The binder covered a surface of a bacterial YHS domain-containing protein formed mainly by a short helix near the N-terminus and the long loop after it. Leucine, alanine and tryptophan side chains made much of this surface nonpolar, and arginines lay along its edges.

Target sequence: MGPIVDADWALYHLSRVLWDPIDPRRLGSLEDSLQYRVNGEVYRFASAATLRRFMRTPELWAGVVRDPITTRRFVPSSRSPAAYWFGGPYFFESESTKAEFLTDPVRYQIIRRM

The starting design was a 93-residue minibinder: SKLKEALKLLLEIIELIELMVDNPATEKQLKELEKKAKKFRKAIKKFRKQVKKDANGEDAEQNKFNLSRIEYDDQVLTLFIKHVRKQIKERNQ

Modelled complex:
């Protein structure tokens, strides 16, 4: 049975990382110092100011992310369990999926092509 | 710029696909998606020409990186559009 190529799959694979999520009318910089990861997705920023605003509360700006254990899409909130891994936070649907991720983060991490 | 044109179209496409997450795609949505995807591919072709023209410039590596990213997005869109066409065809049977 082949992979499911539905809307969730398409959004998971499409690159949205070149537009500043705080100011979406501006193209994010490709400077390494102006990027940040949330659930493995790379976000880029036009300025240090928009990067810092995003980093303060990434759950407000990241939009839909994937739980790395269940692969389900969800919108994180201040109540979402989180853990820091490889350049940024991962938000989870539950403490259970956070705990499973932490048993082997390298296995479960989400890797996006830049 | 040529890259900015392509990215603007990609964001529009993403917004359209988001409408299809919880609801089956309509024929109208498929036609709109196909229209935007054609424009996106044309914008990629323009950017690819710019990348080749500027291959020895100071932004050459950055341009190649950006091109590979949006060319991957084009491949994802091709597969997704094929899926939507199949889904609609099966629904109409």
């Amino acid at each position: 049975m082949g992979p499911i190529v539905d809307a969730d799959w398409a959004l998971y694979h499409l690159s949205r990382v070149l537009w500043d999520p705080i100011d979406p009318r501006r193209l994010g910089s490709l400077e390494d110092s102006l990027q940040y990861r949330v659930n493995g997705e790379v976000y880029r920023f036009a300025s240090a100011a928009t990067l810092r605003r995003f980093m303060r509360t990434p759950e407000l700006w990241a939009g839909v992310v994937r739980d790395p254990i269940t692969t389900r899409r969800f919108v994180p909130s201040s109540r979402s369990p989180a853990a820091y891994w490889f350049g940024g936070p991962y938000f989870f649907e539950s403490e259970s999926t956070k705990a499973e991720f932490l048993t082997d983060p390298v296995r479960y991490q989400i890797i996006r092509r830049m | 710029s040529k890259l900015k044109e392509a990215l603007k179209l990609l964001l529009e496409i993403i917004e359209l696909i988001e409408l299809m997450v919880d609801n089956p795609a309509t024929e109208k949505q498929l036609k709109e998606l196909e229209k935007k995807a054609k424009k996106f591919r044309k914008a990629i072709k323009k950017f690819r020409k710019q990348v080749k023209k500027d291959a020895n410039g100071e932004d050459a590596e950055q341009n190649k990186f950006n091109l590979s990213r949006i060319e991957y997005d084009d491949q994802v869109l091709t597969l997704f559009i094929k899926h939507v066409r199949k889904q609609i065809k099966e629904r109409n049977q």

Binder helices 1 and 3 lay across the target's helix, around A10, and its loop, from L14 to L30. Each variant was made from, and compared with, the best design so far, called the template. All structures and outcomes here reflect how a prediction model saw the interface, and none was measured in a laboratory.

## Variant 1: N66F

The replacement N66F, in helix 3, was predicted to be beneficial. The asparagine had only grazed target L18, whereas the phenylalanine rested against it. A nonpolar ring probably covered this leucine better than a small polar amide could. The variant became the template.

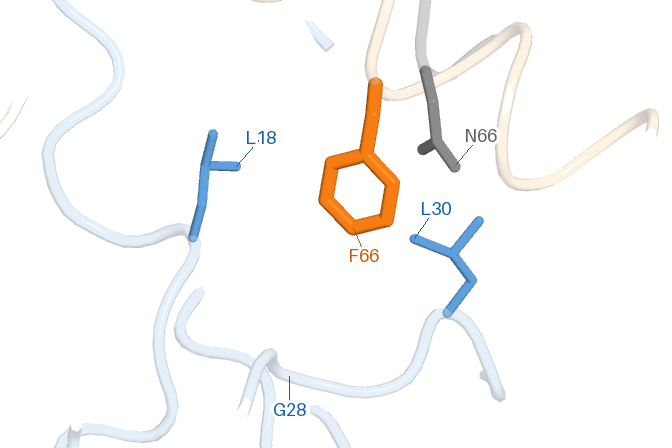
N66F beside target L18, G28 and L30, with the old side chain gray, the new one orange and the target's residues blue. These views use one predicted model apiece and draw its polar contacts as dashes; the description keeps to bonds found in a majority of the models.

## Variant 2: M20I

In helix 1, M20I was predicted to be neutral. Methionine and isoleucine each made only marginal contact with target A7, so exchanging these nonpolar side chains apparently mattered little. The template was kept.

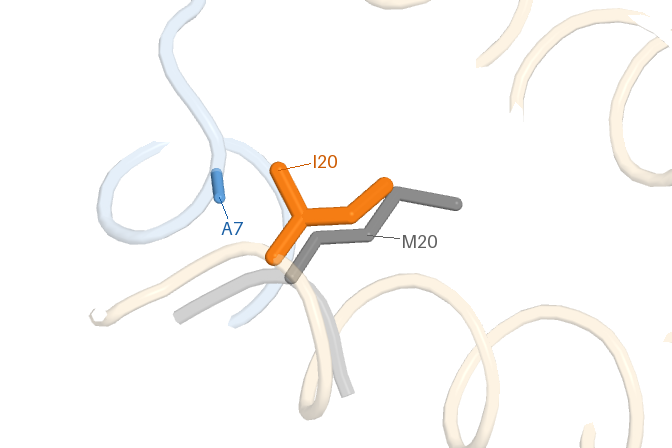
M20I near target A7.

## Variant 3: L7Y, F65M and S68A

Combining L7Y in helix 1 with F65M and S68A in helix 3 made the design less likely to bind, by the model. Binder L7 had lain against target W19 and L27. The tyrosine kept W19 and hydrogen-bonded to the target backbone at R16, V17 and L18, but left L27. Position 65 still met target L30, and position 68 had no steady contact before or after. The new hydrogen bonds may not have repaid the cost of burying polar groups, although no single replacement could be blamed.

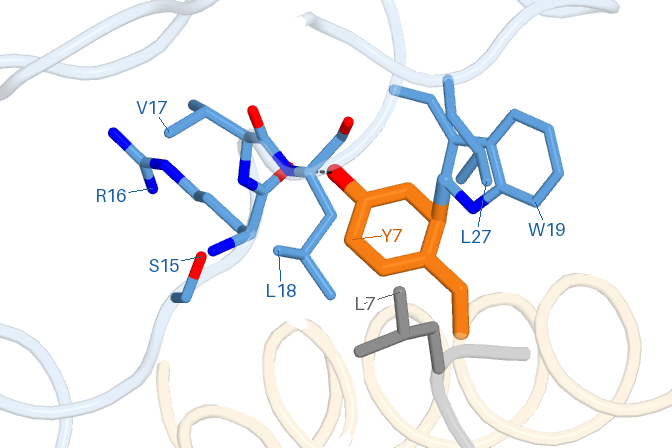
L7Y with target R16, V17, L18, W19 and L27.

## Variant 4: R69I

Predicted affinity was essentially unchanged by R69I in helix 3. The arginine had hydrogen-bonded to target S15 and touched M114; the isoleucine lay against target L18 and M114. A polar contact seemed to have been traded for a nonpolar one of similar worth, and the template retained arginine.

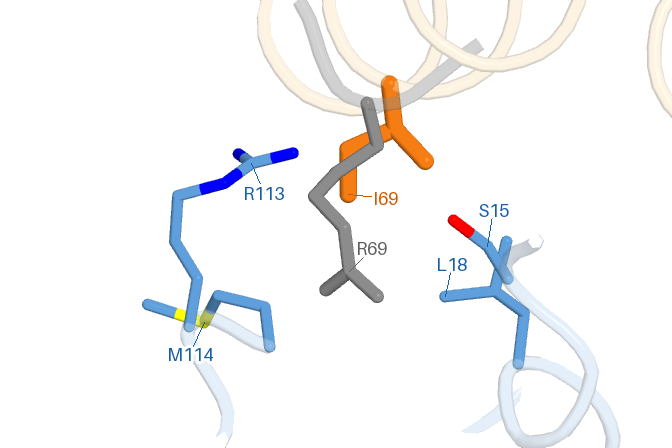
R69I among target S15, L18, R113 and M114.

## Variant 5: M20I and I70L

Pairing M20I with I70L, in helix 3, was expected to hurt. Position 20 still only brushed target A7, and neither residue at position 70 held a steady contact. Elsewhere, binder L7 lost target L27, and binder Y72 exchanged its packing against target R113 for H13. Since M20I alone had been neutral, I70L or the combination may have disturbed the interface indirectly.

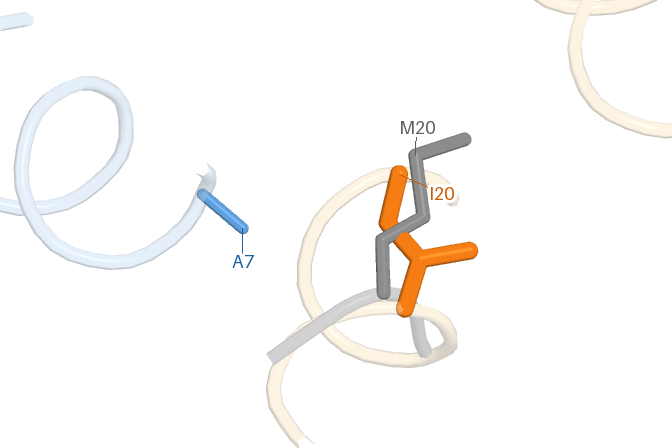
M20I near target A7, with the old binder laid onto the new pose.

## Variant 6: L7V

With L7V, predicted affinity decreased. The leucine had reached target W19 and L27, while the valine met L18 and W19 instead. Valine is shorter and less favorable in a helix, and either property could have contributed. Leucine stayed in the template.

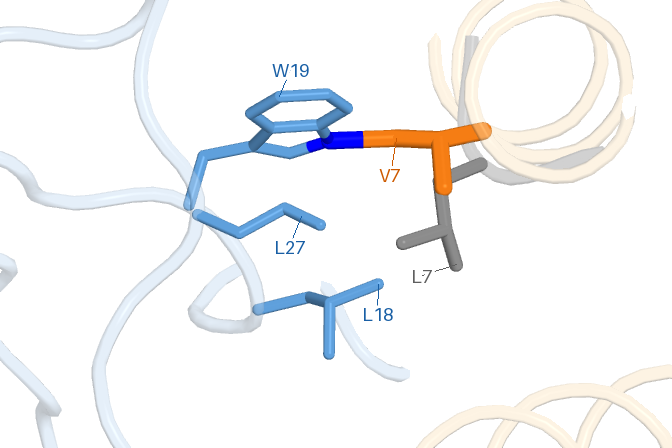
L7V with target L18, W19 and L27.

## Variant 7: D73G

The helix 3 replacement D73G was predicted to be deleterious. The aspartate had sat against target L14 and S15, hydrogen-bonding to both the backbone and side chain of the serine. Glycine kept only a faint contact with L14. The pose shifted, and binder K4, I14 and Q62 lost their respective contacts with target W19, R16 and L30. The aspartate therefore appeared to hold the binder in register, though glycine may also have loosened the helix.

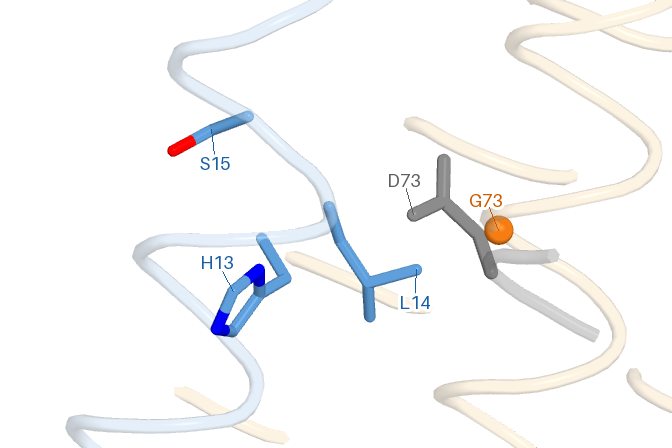
D73G beside target H13, L14 and S15.

## Variant 8: L11Q

Changing binder helix 1 with L11Q was expected neither to help nor to hurt. The leucine's contact with target W19 gave way to a glancing one with target R16. Binder K4 and L7 also met W19, which perhaps made this leucine dispensable. The template did not change.

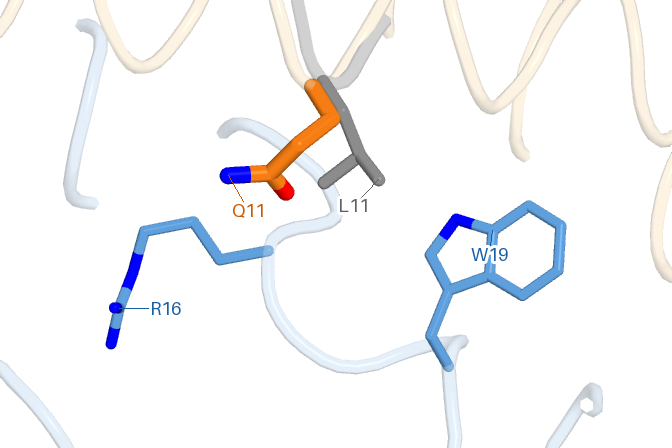
L11Q near target R16 and W19.

## Variant 9: F65V, R69L and D73L

Together, F65V, R69L and D73L in helix 3 made the design far less likely to bind, by the model. The original residues had engaged target L14, S15, L30 and M114. The variant could not be placed reliably, so its contacts were unknown. Removing the hydrogen-bonding groups that faced S15 was a plausible cause, consistent with D73G, but the replacements were not tested separately.

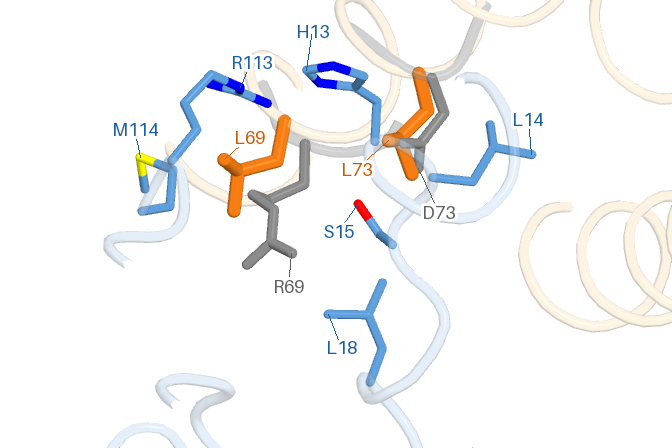
D73L and R69L near target L14, S15, L18 and M114, with the variant laid onto the earlier design's pose.

## Variant 10: L7W

Introducing L7W was expected to hurt. Like valine, the tryptophan met target L18 and W19 but not L27. Binder Q62 also left target L30 and hydrogen-bonded to the backbone of target G28. Both smaller and larger residues at position 7 had now lost L27, suggesting that leucine's shape mattered more than bulk.

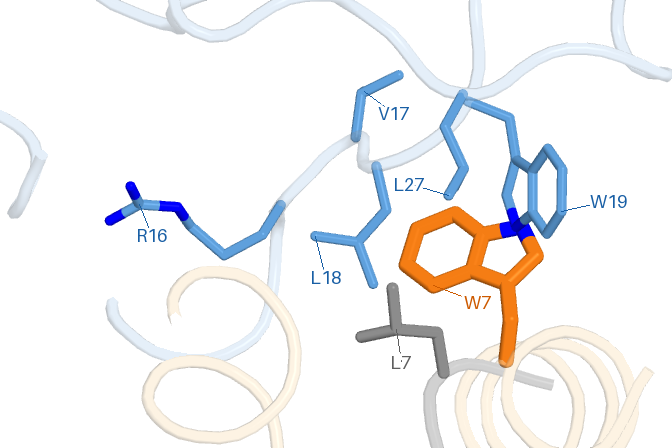
L7W with target L18, W19 and L27.

## Variant 11: E18Y

Predicted affinity decreased with E18Y in helix 1. The glutamate had leaned on target L11 and formed a salt bridge with target R73. No dependable pose emerged for the variant. Tyrosine lacks the negative charge, which probably suited this arginine-rich edge of the site.

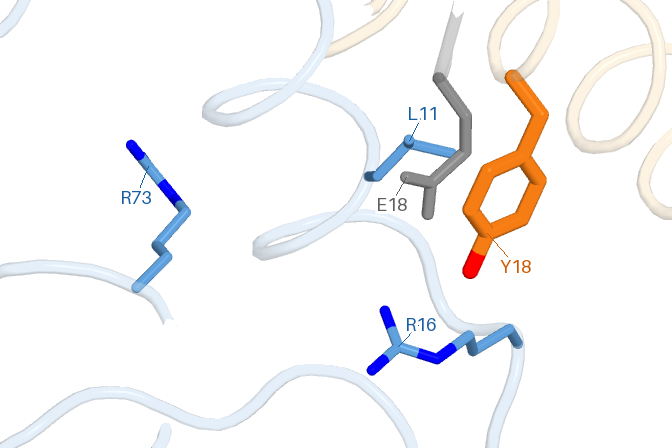
E18Y near target L11, R16 and R73.

## Variant 12: V76M

In helix 3, V76M left the design about as likely to bind, by the model. The valine had nestled among target W9, A10, H13 and L14; the methionine kept only W9 and H13, and binder L77 also lost L14. Binder R69 gained a hydrogen bond to the backbone of target R113 but approached the like-charged R112. These changes may have offset one another, and valine was retained.

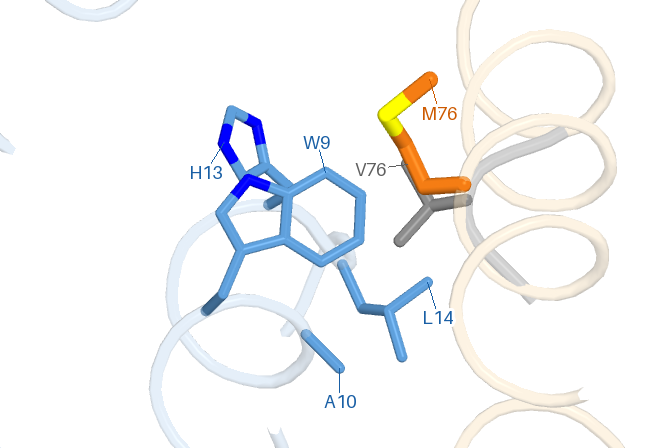
V76M among target W9, A10, H13 and L14.

## Variant 13: V76W

At the same position, V76W was predicted to be deleterious. The model gave no trustworthy placement from which to read new contacts. The space bounded by target W9, A10, H13 and L14 presumably tolerated a flexible methionine but not a large, rigid indole ring.

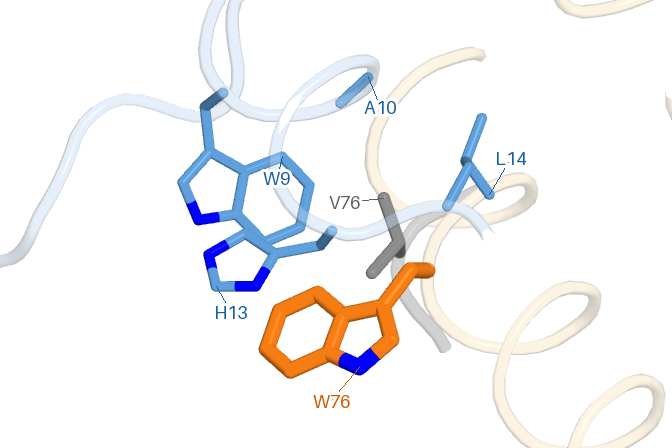
V76W with target W9, A10, H13 and L14.

## Variant 14: A55P and R69I

When A55P, in a binder loop, accompanied R69I, predicted affinity increased. Neither alanine nor proline at position 55 had a lasting target contact. Position 69 gave up its hydrogen bond to target S15 and kept M114, while binder F66 gained target L30. R69I alone had been neutral, pointing to the proline or the combination. Proline may have stiffened the loop, but the contacts did not establish this. Both replacements entered the template.

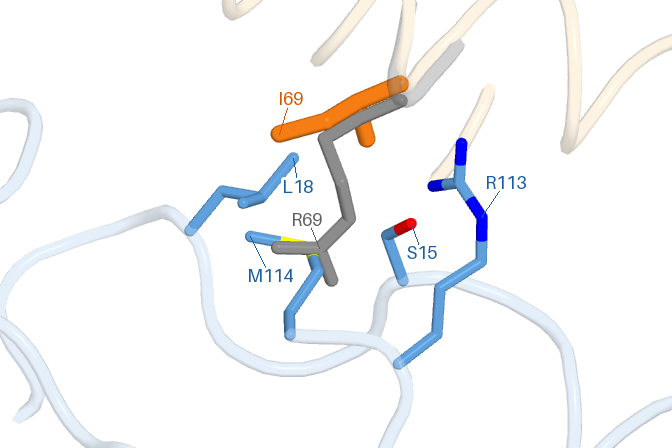
R69I beside target S15, L18, R113 and M114.

## Variant 15: F65K

The replacement F65K, in helix 3, was expected to help. The phenylalanine had touched target L30 and M114, and the lysine kept only L30. Elsewhere, binder L3 gained target L27, and binder I69 gained L30. Lysine can offer its hydrocarbon stem to a leucine while leaving its charge in water, and losing the ring may have let neighboring residues settle closer. It was carried forward.

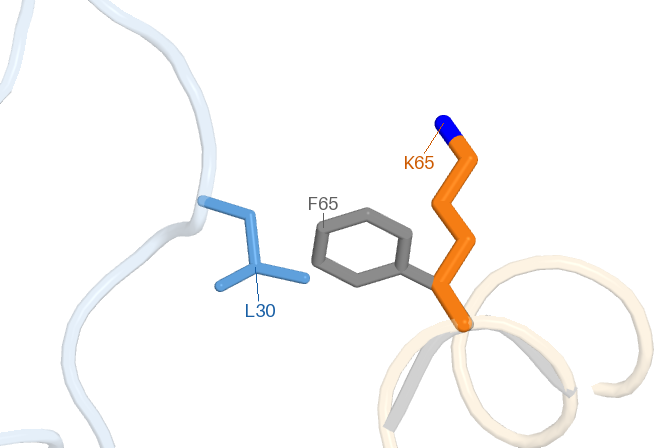
F65K near target L30, with the old binder laid onto the new pose.

## Variant 16: K4W

Near the start of helix 1, K4W made the design more likely to bind, by the model. The lysine had contacted target W19 and L27 and hydrogen-bonded to the backbone of R25. The tryptophan lost that bond but spread across target W19, R25, R26 and L27. Its broad ring probably covered the loop more fully, which may explain why binder L7 could now give up L27. This variant became the template.

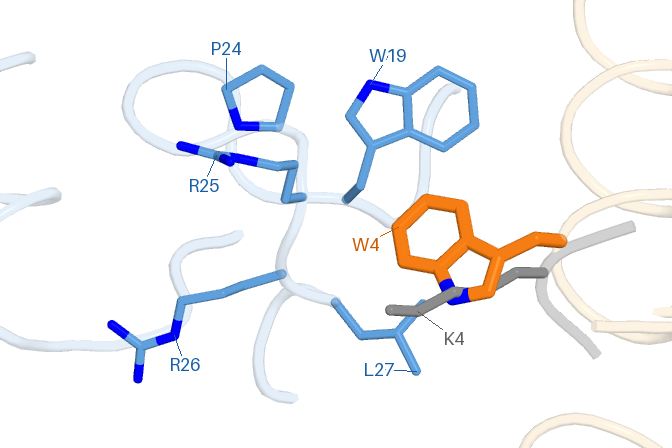
K4W with target W19, P24, R25, R26 and L27.

## Variant 17: L11Q, V21R and K28A

The combination of L11Q and V21R in helix 1 with K28A in helix 2 was predicted to be beneficial. Binder V21 had touched only target R66. The arginine reached target A7, L11 and T71, hydrogen-bonded to T71 and formed a salt bridge with D8, although it lay near the positive R66. Binder Q11 preserved the leucine's contact with target W19, and position 28 had no steady contact in either form. V21R seemed the likeliest contributor but was never isolated. All three were adopted.

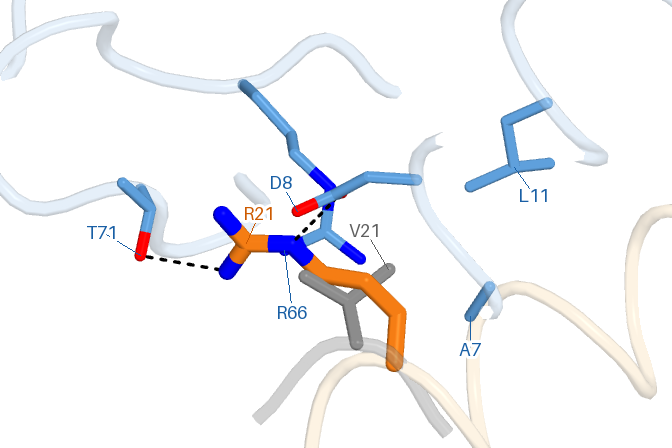
V21R among target A7, D8, L11, R66 and T71.

## Variant 18: F66E

Predicted affinity decreased sharply with F66E in helix 3. The phenylalanine had by then come to rest against target L18, L27 and L30, and the glutamate variant yielded no reliable pose. Placing a charge among these leucines was probably costly, in keeping with the earlier preference for phenylalanine over asparagine. The template was kept.

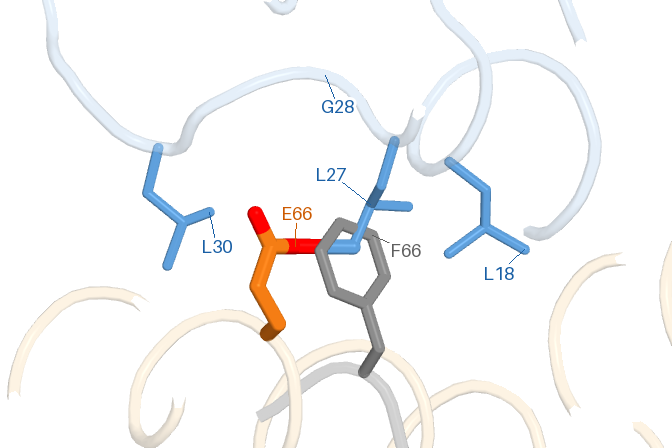
F66E beside target L18, L27, G28 and L30.

## The resulting design

Variant 17 was the best overall. It carried K4W, L11Q, V21R, K28A, A55P, F65K, N66F and R69I, had a confidently predicted interface, and was far more likely to bind than the starting design, by the model.

Final sequence: SKLWEALKLLQEIIELIELMRDNPATEAQLKELEKKAKKFRKAIKKFRKQVKKDPNGEDAEQNKKFLSIIEYDDQVLTLFIKHVRKQIKERNQ

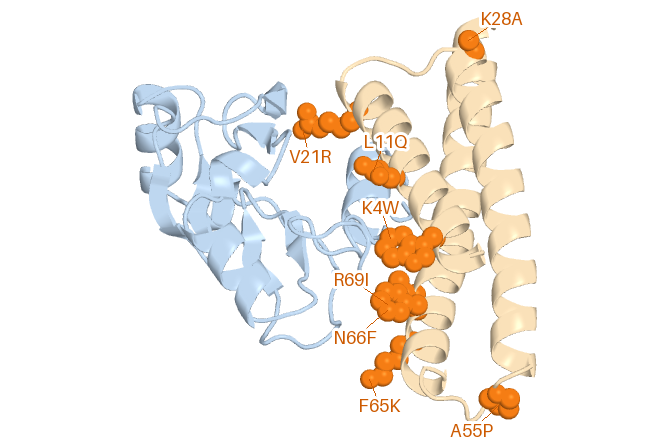
The whole final complex, with the target pale blue, the binder pale orange and the side chains that differ from the start as orange spheres.

The predictions favored nonpolar cover for the target's loop: phenylalanine at binder position 66 against target L18, L27 and L30, tryptophan at position 4 against target W19 and R25 to L27, and leucine at position 7. Over the target's helix, a compact valine fitted position 76, with methionine tolerated. Binder I14, I17, Y72 and F80 also lined the modelled interface but were never varied.

Among polar contacts, the predictions favored aspartate at binder position 73, hydrogen-bonded to target S15, and glutamate at position 18, facing the target's arginines. Arginine at position 21, paired with target D8, had support only as part of a combination. At position 65, lysine was preferred to phenylalanine.

By the model, the choices to avoid were a negative charge at binder position 66, loss of the acidic side chains at 18 or 73, valine or a large aromatic residue at 7, and tryptophan at 76.